Interviewer: The starting design is a nanobody with this sequence: QVQLAESGGGLVQPGGSLRLSCSASGGTSSLYFMGWYRQAPGKQRELVASINLVGSGGTNYADSVKGRFTISRDNVEKRVYLEMNNLKPEDTAVYYCNAKSRRNQYWGQGTQVTVSS

Its target is a response regulator from an unclassified Bradyrhizobium, possibly just one domain of it: MGQGTPIAPTNPLAGKRILIVEDEYFLADDLADEFRRLGADVIGPVSEVVEAQKALQLGRPIDAALLDINLRSEMIFPFARALRERDIFFIFTTGYDKTSIRPEFADVPLWEKPLDIRAFTKGVAELLKGR

Backbone model:
Amino acid sequence: MGQGTPIAPTNPLAGKRILIVEDEYFLADDLADEFRRLGADVIGPVSEVVEAQKALQLGRPIDAALLDINLRSEMIFPFARALRERDIFFIFTTGYDKTSIRPEFADVPLWEKPLDIRAFTKGVAELLKGR
Amino acid sequence: QVQLAESGGGLVQPGGSLRLSCSASGGTSSLYFMGWYRQAPGKQRELVASINLVGSGGTNYADSVKGRFTISRDNVEKRVYLEMNNLKPEDTAVYYCNAKSRRNQYWGQGTQVTVSS
Repeated sequence: MGQGTPIAPTNPLAGKRILIVEDEYFLADDLADEFRRLGADVIGPVSEVVEAQKALQLGRPIDAALLDINLRSEMIFPFARALRERDIFFIFTTGYDKTSIRPEFADVPLWEKPLDIRAFTKGVAELLKGR
Repeated sequence: QVQLAESGGGLVQPGGSLRLSCSASGGTSSLYFMGWYRQAPGKQRELVASINLVGSGGTNYADSVKGRFTISRDNVEKRVYLEMNNLKPEDTAVYYCNAKSRRNQYWGQGTQVTVSS
């Protein structure tokens, strides 16, 4: 009895709340689906910084935020600062043209589009397992 | 715990070169950043060069070292190198390896680089 391997991590993001800020509808939907498949509670996805700000102001716990820097970049960086002030972990994705990252965010994880959705979400899951 | 081991510092004449190495061991799978900071006496610690350990592996450099210093990584291990060329007296400092995960950052003990005639 109990022959299986019950310790195998089938939901590596169980208990994690992930905010997705992305305006490409199909990409946002694919990301949300894959993060949910890994056990995450997805906040959003939202396509506007204003909506992301509302989610943050509601005070829901956020374990990580995924920020598309090509999404109205003038507004995304102030939002990233707000996340940093709250000690909320975040990562950037960037479009094909390699938008420049401000020096203040040089230590933020960055992935370039197009994303391999499964490899990307697995990579994020690895970062969220760290001590 | 992640432990960082630095090597490669020393005394060199202006115009010379040094290569620093930093290896990370322990629970390193969640590290997303490794880099070098330096601190000269009486100065604040400053970022010199860094490399992103995820995604495309982007690098960043302080303006004062661009074109002279190159950061690189071992593809398999959490190990980074800093190639320092055309060294100047103002590069004299203790150089610290730094690594970051979501909840923690880690520092090496530092290695002295001295550029003097």

How does the binder sit?

Designer: The structures and binding effects here are all computed, so none is an experimental result. Numbering runs sequentially along each chain, with no antibody scheme.

The binder's Tyr32 in CDR1 and Val54 in CDR2 rest on a hydrophobic patch formed by the target's Phe89, Pro109, Trp111 and Leu127. Binder Ser56 hydrogen-bonds to target Glu112, and framework Asn60 lies against target Ala106. In CDR3, Lys100 forms a salt bridge with target Asp107, while Arg102 and Arg103 reach the target's C-terminal end.

Interviewer: Take G55S+R102F. Binder Gly55 grazes target Leu110 and Trp111. Binder Arg102 lies on target Phe89 and Leu128 and bonds to the Leu128 backbone, close to the like-charged Lys16. Improvement or regression?

Designer: A large predicted regression. Ser55 meets target Trp111 and bonds to the Glu112 backbone, while Phe102 contacts Phe89, Leu128 and Arg131 without the hydrogen bond. That loss may matter, or position 55 may need glycine's flexibility.

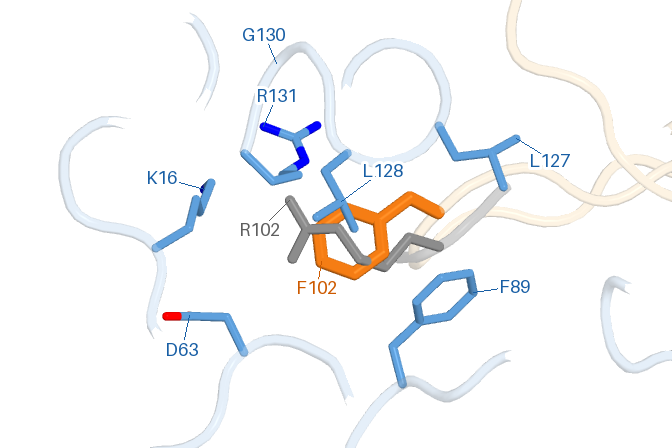
R102F near target Lys16, Phe89 and Leu128, with the old side chain gray, the new one orange and target residues blue. Here and below, any dashes link polar atoms that lie close in one sampled model; only those that persist from model to model count as bonds in the text.

Interviewer: How does V54W+K100Y change binding? Binder Val54 sits on target Pro109, Trp111 and Leu127, and binder Lys100 pairs with target Asp107.

Designer: It erodes predicted binding severely, leaving no reliable pose. Tryptophan may be too bulky there, and tyrosine cannot form the salt bridge. Either could be responsible.

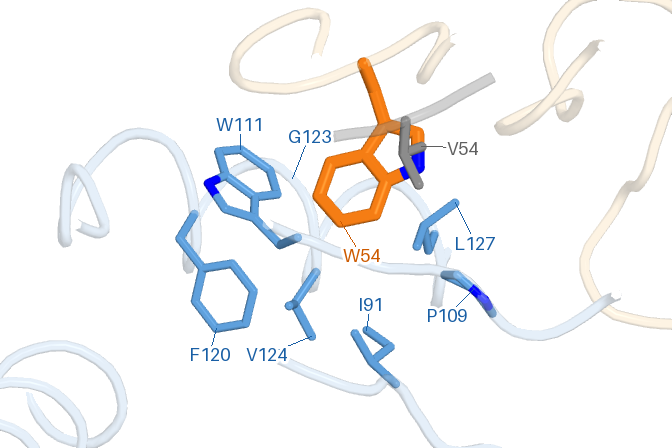
V54W beside target Pro109, Trp111 and Leu127.

Interviewer: In N52Q+R102L, binder Asn52 only brushes target Val108 to Leu110, and binder Arg102 again starts on Phe89 and Leu128. Is the hold reduced?

Designer: Yes, the predicted hold is weaker. Gln52 bonds to the target backbone at Ala106, Val108 and Leu110, but binder Ser56 trades its Glu112 bond for bonds to Leu110. Leu102 packs without bonding to Leu128. The longer glutamine may shift CDR2 unfavorably.

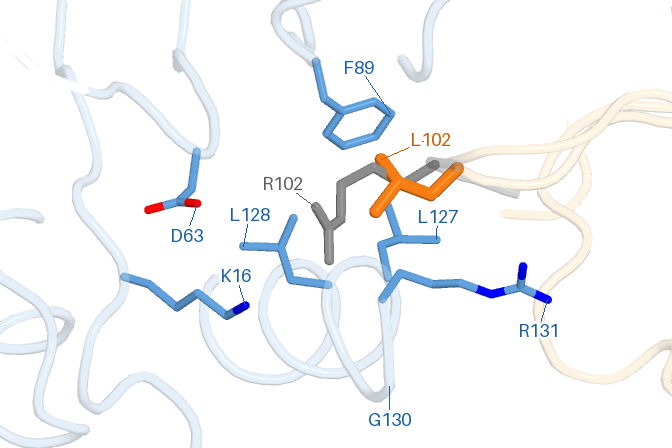
R102L near target Phe89, Leu128 and Arg131.

Interviewer: With S30R+V54T, which way does binding move? Binder Ser30 skims target Glu126 and Leu127, and Val54 is on the hydrophobic patch.

Designer: Upward in the predictions, making this the running best. Arg30 lies against target Lys129 and bonds to its backbone. Thr54 stays on Trp111 and bonds to the Leu110 backbone, while binder Gly55 and Ser56 gain backbone bonds to Leu110 and Glu112. Threonine adds a hydroxyl at valine's size, which probably helps CDR2 fasten along this strand, though Arg30 may contribute too.

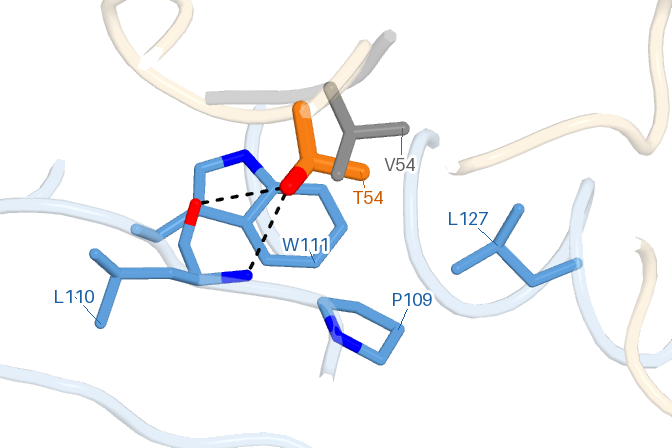
V54T beside target Pro109, Leu110 and Trp111.

Interviewer: Suppose someone swaps in Y32M+F33Y. Binder Tyr32 covers target Phe89, Pro109 and Leu127, and binder Phe33 leans on target Asp107. An upgrade?

Designer: No, a steep predicted downgrade, with no dependable pose. Flexible methionine may replace the flat Tyr32 ring poorly, but the changes are not separated.

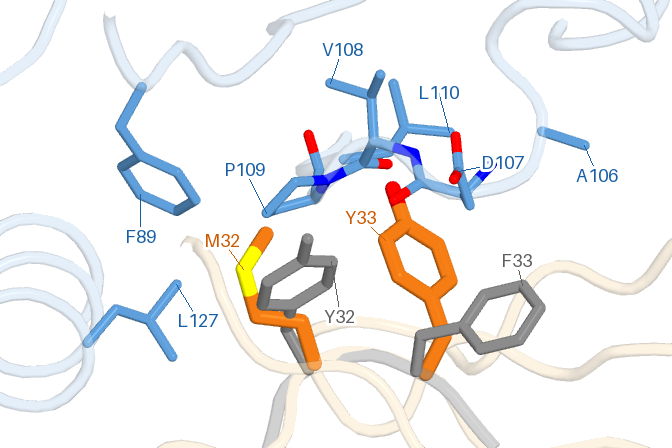
Y32M+F33Y laid onto the earlier design's pose, near target Phe89, Asp107, Pro109 and Leu127.

Interviewer: Does S29H+N52V+S56Y+R103Y bind better? Binder Ser29 hydrogen-bonds to target Glu126, Asn52 to the Val108 backbone, Ser56 to Glu112, and Arg103 to the Arg131 backbone.

Designer: No, it is predicted to bind worse. His29 and Val52 hardly reach the target, Tyr56 keeps only its backbone bond, and Tyr103 merely rests on Arg131. The lost hydrogen bonds probably outweigh a new salt bridge from binder Arg102 to target Asp63.

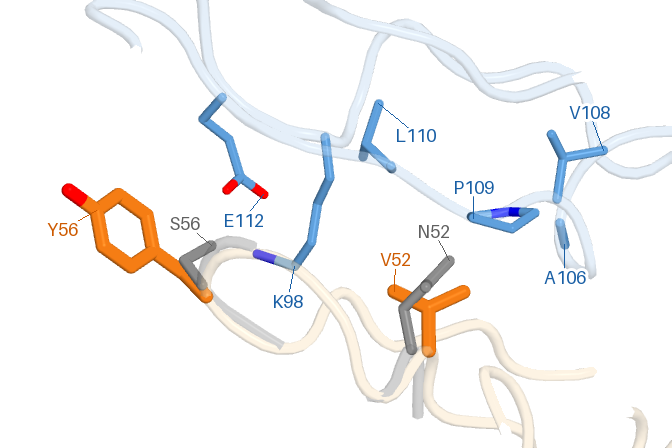
N52V and S56Y near target Val108, Leu110 and Glu112.

Interviewer: T54L replaces the binder threonine that touches target Trp111 and bonds to the Leu110 backbone. Improvement or regression?

Designer: A large predicted regression. Leu54 contacts target Pro109, Trp111 and Leu127, but the hydroxyl's bond disappears, along with bonds from binder Asn52, Gly55 and Ser56. A larger, purely hydrophobic side chain seems to push CDR2 off the strand.

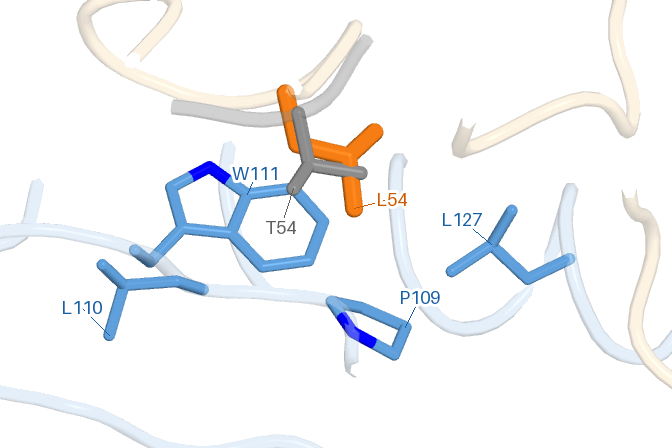
T54L beside target Pro109, Leu110, Trp111 and Leu127.

Interviewer: What does S29M+L31P+S56D+K100E do? Binder Ser29 and Ser56 bond to target Glu126 and Glu112, Leu31 grazes Leu127, and Lys100 pairs with Asp107.

Designer: Predicted binding falls sharply, and no convincing pose emerges. Asp56 and Glu100 would each face an acidic target residue, so repulsion is plausible. Proline could also distort CDR1.

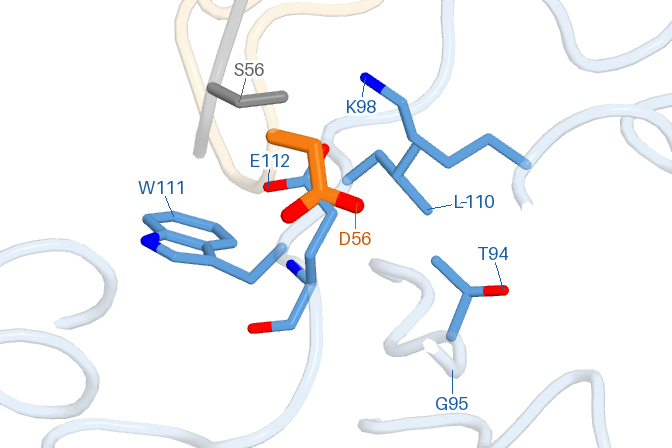
S56D laid onto the earlier design's pose, near target Lys98 and Glu112.

Interviewer: Consider R102Y alone. Binder Arg102 lies on target Phe89 and Leu128, near Lys16, and bonds to the backbone of Leu127, Leu128 and Gly130. Does the hold weaken?

Designer: No, the predicted hold becomes firmer, and this is now the running best. Tyr102 keeps the packing and bonds to the target's Asp63 backbone. It probably helps by removing the charge near Lys16 while retaining a polar tip, which phenylalanine and leucine lack. Those two, however, come only alongside other changes.

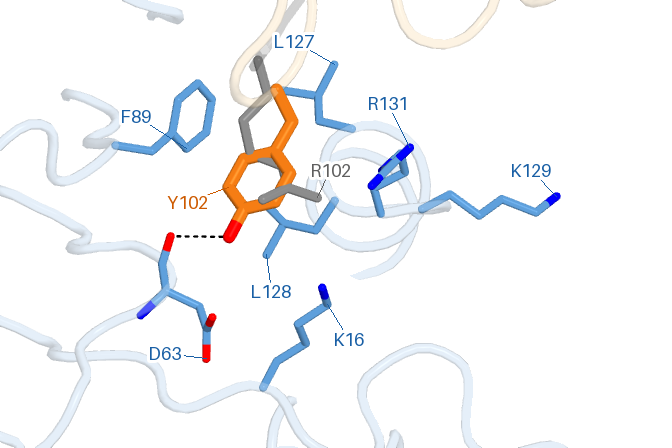
R102Y near target Lys16, Asp63, Phe89 and Leu128.

Interviewer: Which direction for N52D+T54P? Binder Asn52 bonds to the target backbone at Ala106 and Val108, and Thr54 at Leu110, beside Pro109 and Trp111.

Designer: Steeply downward in the predictions, without a trustworthy pose. Aspartate cannot donate asparagine's hydrogen bonds, and proline has neither a hydroxyl nor a backbone NH. Either could loosen CDR2.

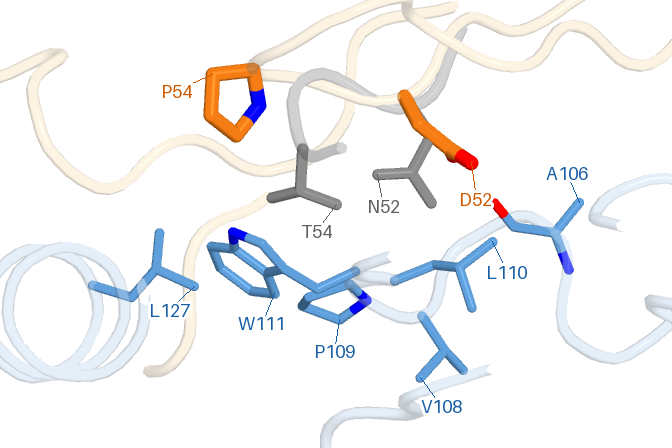
N52D+T54P laid onto the earlier design's pose, near target Ala106, Val108 and Leu110.

Interviewer: Would S56D+K100Y be an upgrade? Binder Ser56 now bonds to target Lys98 and Glu112, and Lys100 still pairs with Asp107.

Designer: No, a major predicted downgrade, and the placement becomes uncertain. The salt bridge cannot form, and Asp56 may repel Glu112 despite having Lys98 nearby.

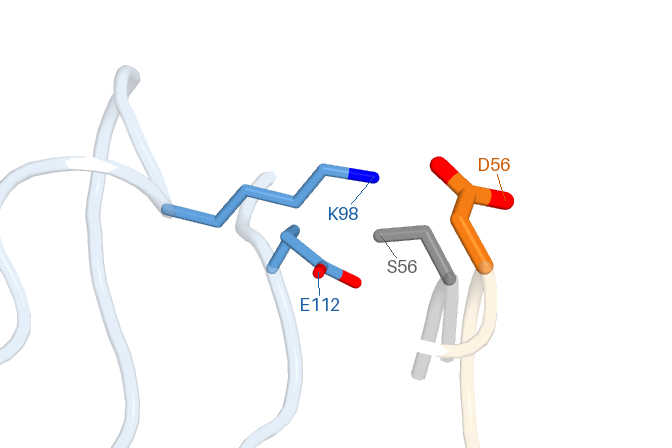
S56D laid onto the earlier design's pose, beside target Lys98 and Glu112.

Interviewer: Binder Ser101 has no steady contact with the target. Does S101R bind better?

Designer: No, predicted binding stays about the same. Arg101 bonds to the target's Lys129 backbone while binder Ser29 loses its bond to Glu126, perhaps an even trade. The change is not kept.

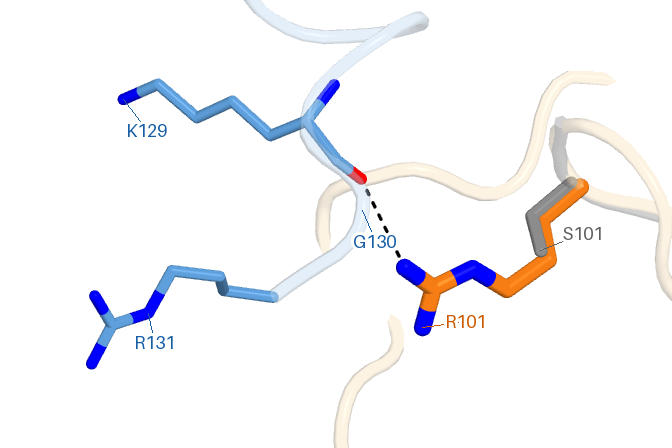
S101R near target Lys129, Gly130 and Arg131.

Interviewer: Binder Gly58 also lacks a steady contact. Is G58I an improvement or a regression?

Designer: Neither; it is predicted to perform on par. Ile58 reaches target Leu110 and Glu112, but binder Thr54 comes off Pro109, which may cancel the gain. The running best stands.

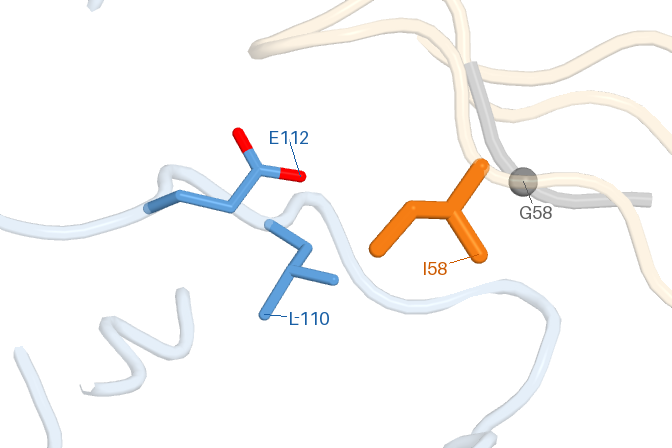
G58I beside target Leu110 and Glu112.

Interviewer: How does R30F+F33Y+N52L+G58I change binding? Binder Arg30 touches target Glu126 and Lys129, Phe33 touches Ala106 and Asp107, Asn52 bonds to the Ala106 and Val108 backbone, and Gly58 is free.

Designer: It boosts predicted binding and becomes the running best. Phe30 settles on target Gly130, Tyr33 on Asp107, Leu52 on Asp107 and Val108, and Ile58 on Leu110. Binder Ser101, Asn104 and Tyr106 gain bonds to the target's Arg131 backbone, though Arg103 loses a salt bridge with Asp63. Added hydrophobic packing and a better-held target tail may explain it, but no single change earns the credit.

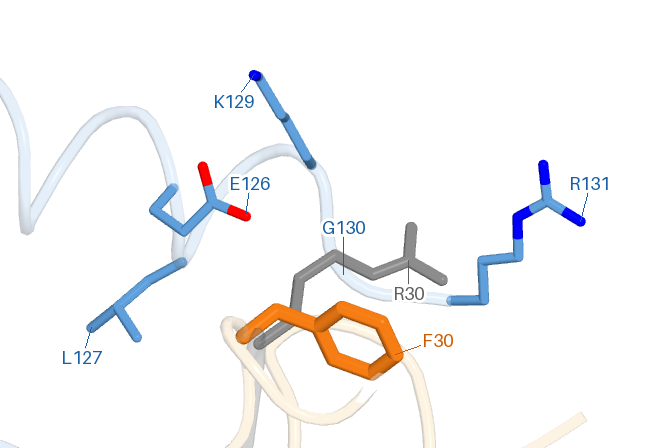
R30F near target Glu126, Lys129 and Gly130.

Interviewer: Y106F removes the hydroxyl from binder Tyr106, which bonds to the target's Arg131 backbone. Is the hold reduced?

Designer: No, the predicted hold is essentially unaffected. Phe106 makes no lasting contact, so that bond seems dispensable, perhaps because neighbors also hold Arg131. Tyrosine stays.

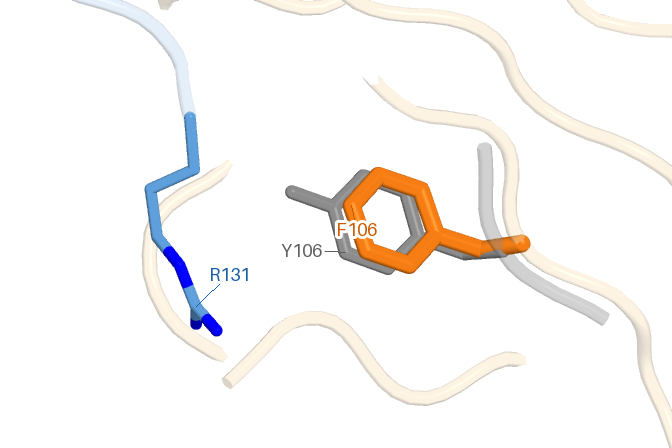
Y106F beside target Arg131.

Interviewer: Which way does L31D+I58V+K100G+R103N go? Binder Leu31 brushes target Leu127, Ile58 rests on Leu110, Lys100 pairs with Asp107, and Arg103 skims Gly130 and Arg131.

Designer: Far downward in the predictions, with no credible pose. Losing the salt bridge is a likely cause, though Asp31 would also bring a charge near hydrophobic Leu127.

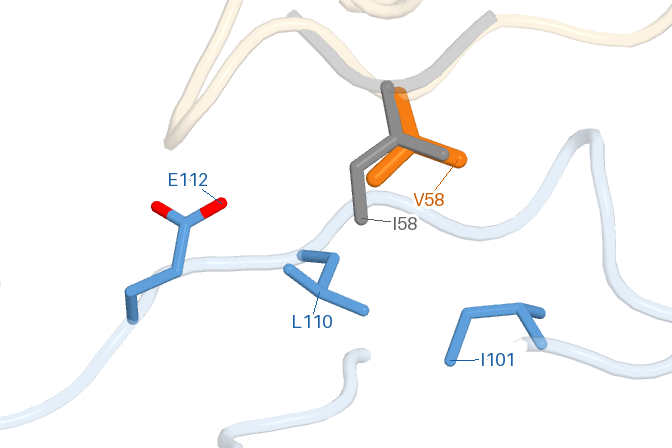
I58V laid onto the earlier design's pose, near target Ile101, Leu110 and Glu112.

Interviewer: Suppose someone makes Y32N+T54W+Y102F+R103S. Binder Tyr32 and Tyr102 share target Phe89, Thr54 holds Leu110 and Trp111, and Arg103 grazes the tail. An upgrade?

Designer: No, a severe predicted downgrade that leaves the pose unresolved. Asparagine would cover less of the hydrophobic patch, and tryptophan may crowd the strand, but the effects cannot be separated.

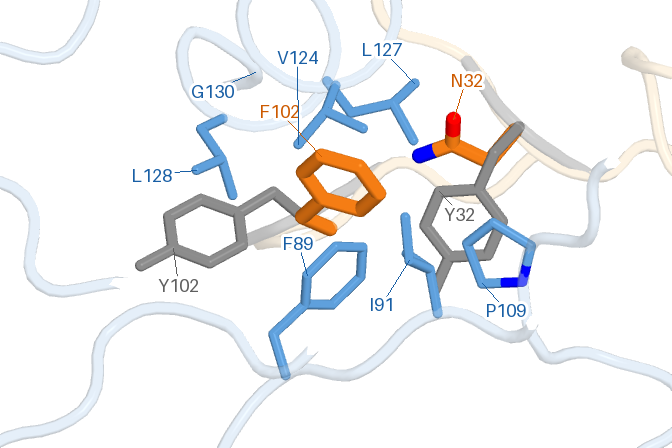
Y32N and Y102F laid onto the earlier design's pose, near target Phe89, Pro109 and Leu128.

Interviewer: Binder Leu52 lies against target Asp107 and Val108. Does L52F bind better?

Designer: No, it is predicted to bind far worse. Phe52 extends to target Pro109 and Leu110, but binder Gly55 loses its backbone bond to Leu110, Tyr32 leaves Phe89, and Ser29 stops packing on Glu126. Despite some new contacts elsewhere, the ring appears to wedge the binder out of position.

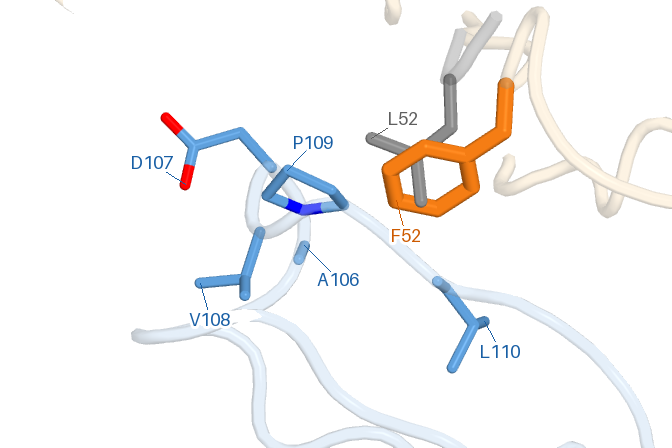
L52F beside target Asp107, Val108, Pro109 and Leu110.

Interviewer: Which design is best overall?

Designer: The one carrying S30F+F33Y+N52L+V54T+G58I+R102Y relative to the start. Its modelled interface is confident, and its predicted binding is far better than the starting design's.

Its sequence is: QVQLAESGGGLVQPGGSLRLSCSASGGTSFLYYMGWYRQAPGKQRELVASILLTGSGITNYADSVKGRFTISRDNVEKRVYLEMNNLKPEDTAVYYCNAKSYRNQYWGQGTQVTVSS

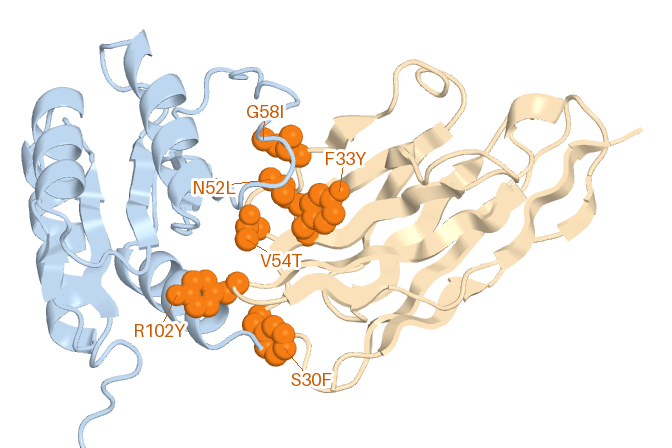
The whole final complex, with the target pale blue, the binder pale orange and side chains that differ from the start as orange spheres.

Interviewer: What does this target want from a binder?

Designer: The predictions favor a CDR2 that lies closely along the target's Leu110 to Glu112 strand, with small, hydrogen-bonding Thr54 followed by Gly55 and Ser56. They favor binder tyrosines at 32 and 102 over target Phe89 and its hydrophobic neighbors. They also favor Lys100 opposite target Asp107: every variant replacing it loses its pose, though each carries other changes.

Binder Phe30, Tyr33, Leu52 and Ile58 are favored as a group, while extra bonds from positions 101 and 106 to the target's tail seem to matter little. The predictions argue against phenylalanine at 52, leucine or anything bulkier at 54 and, less directly, acids facing target Asp107 or Glu112. Added packing does not appear to pay when it costs CDR2 its backbone hydrogen bonds.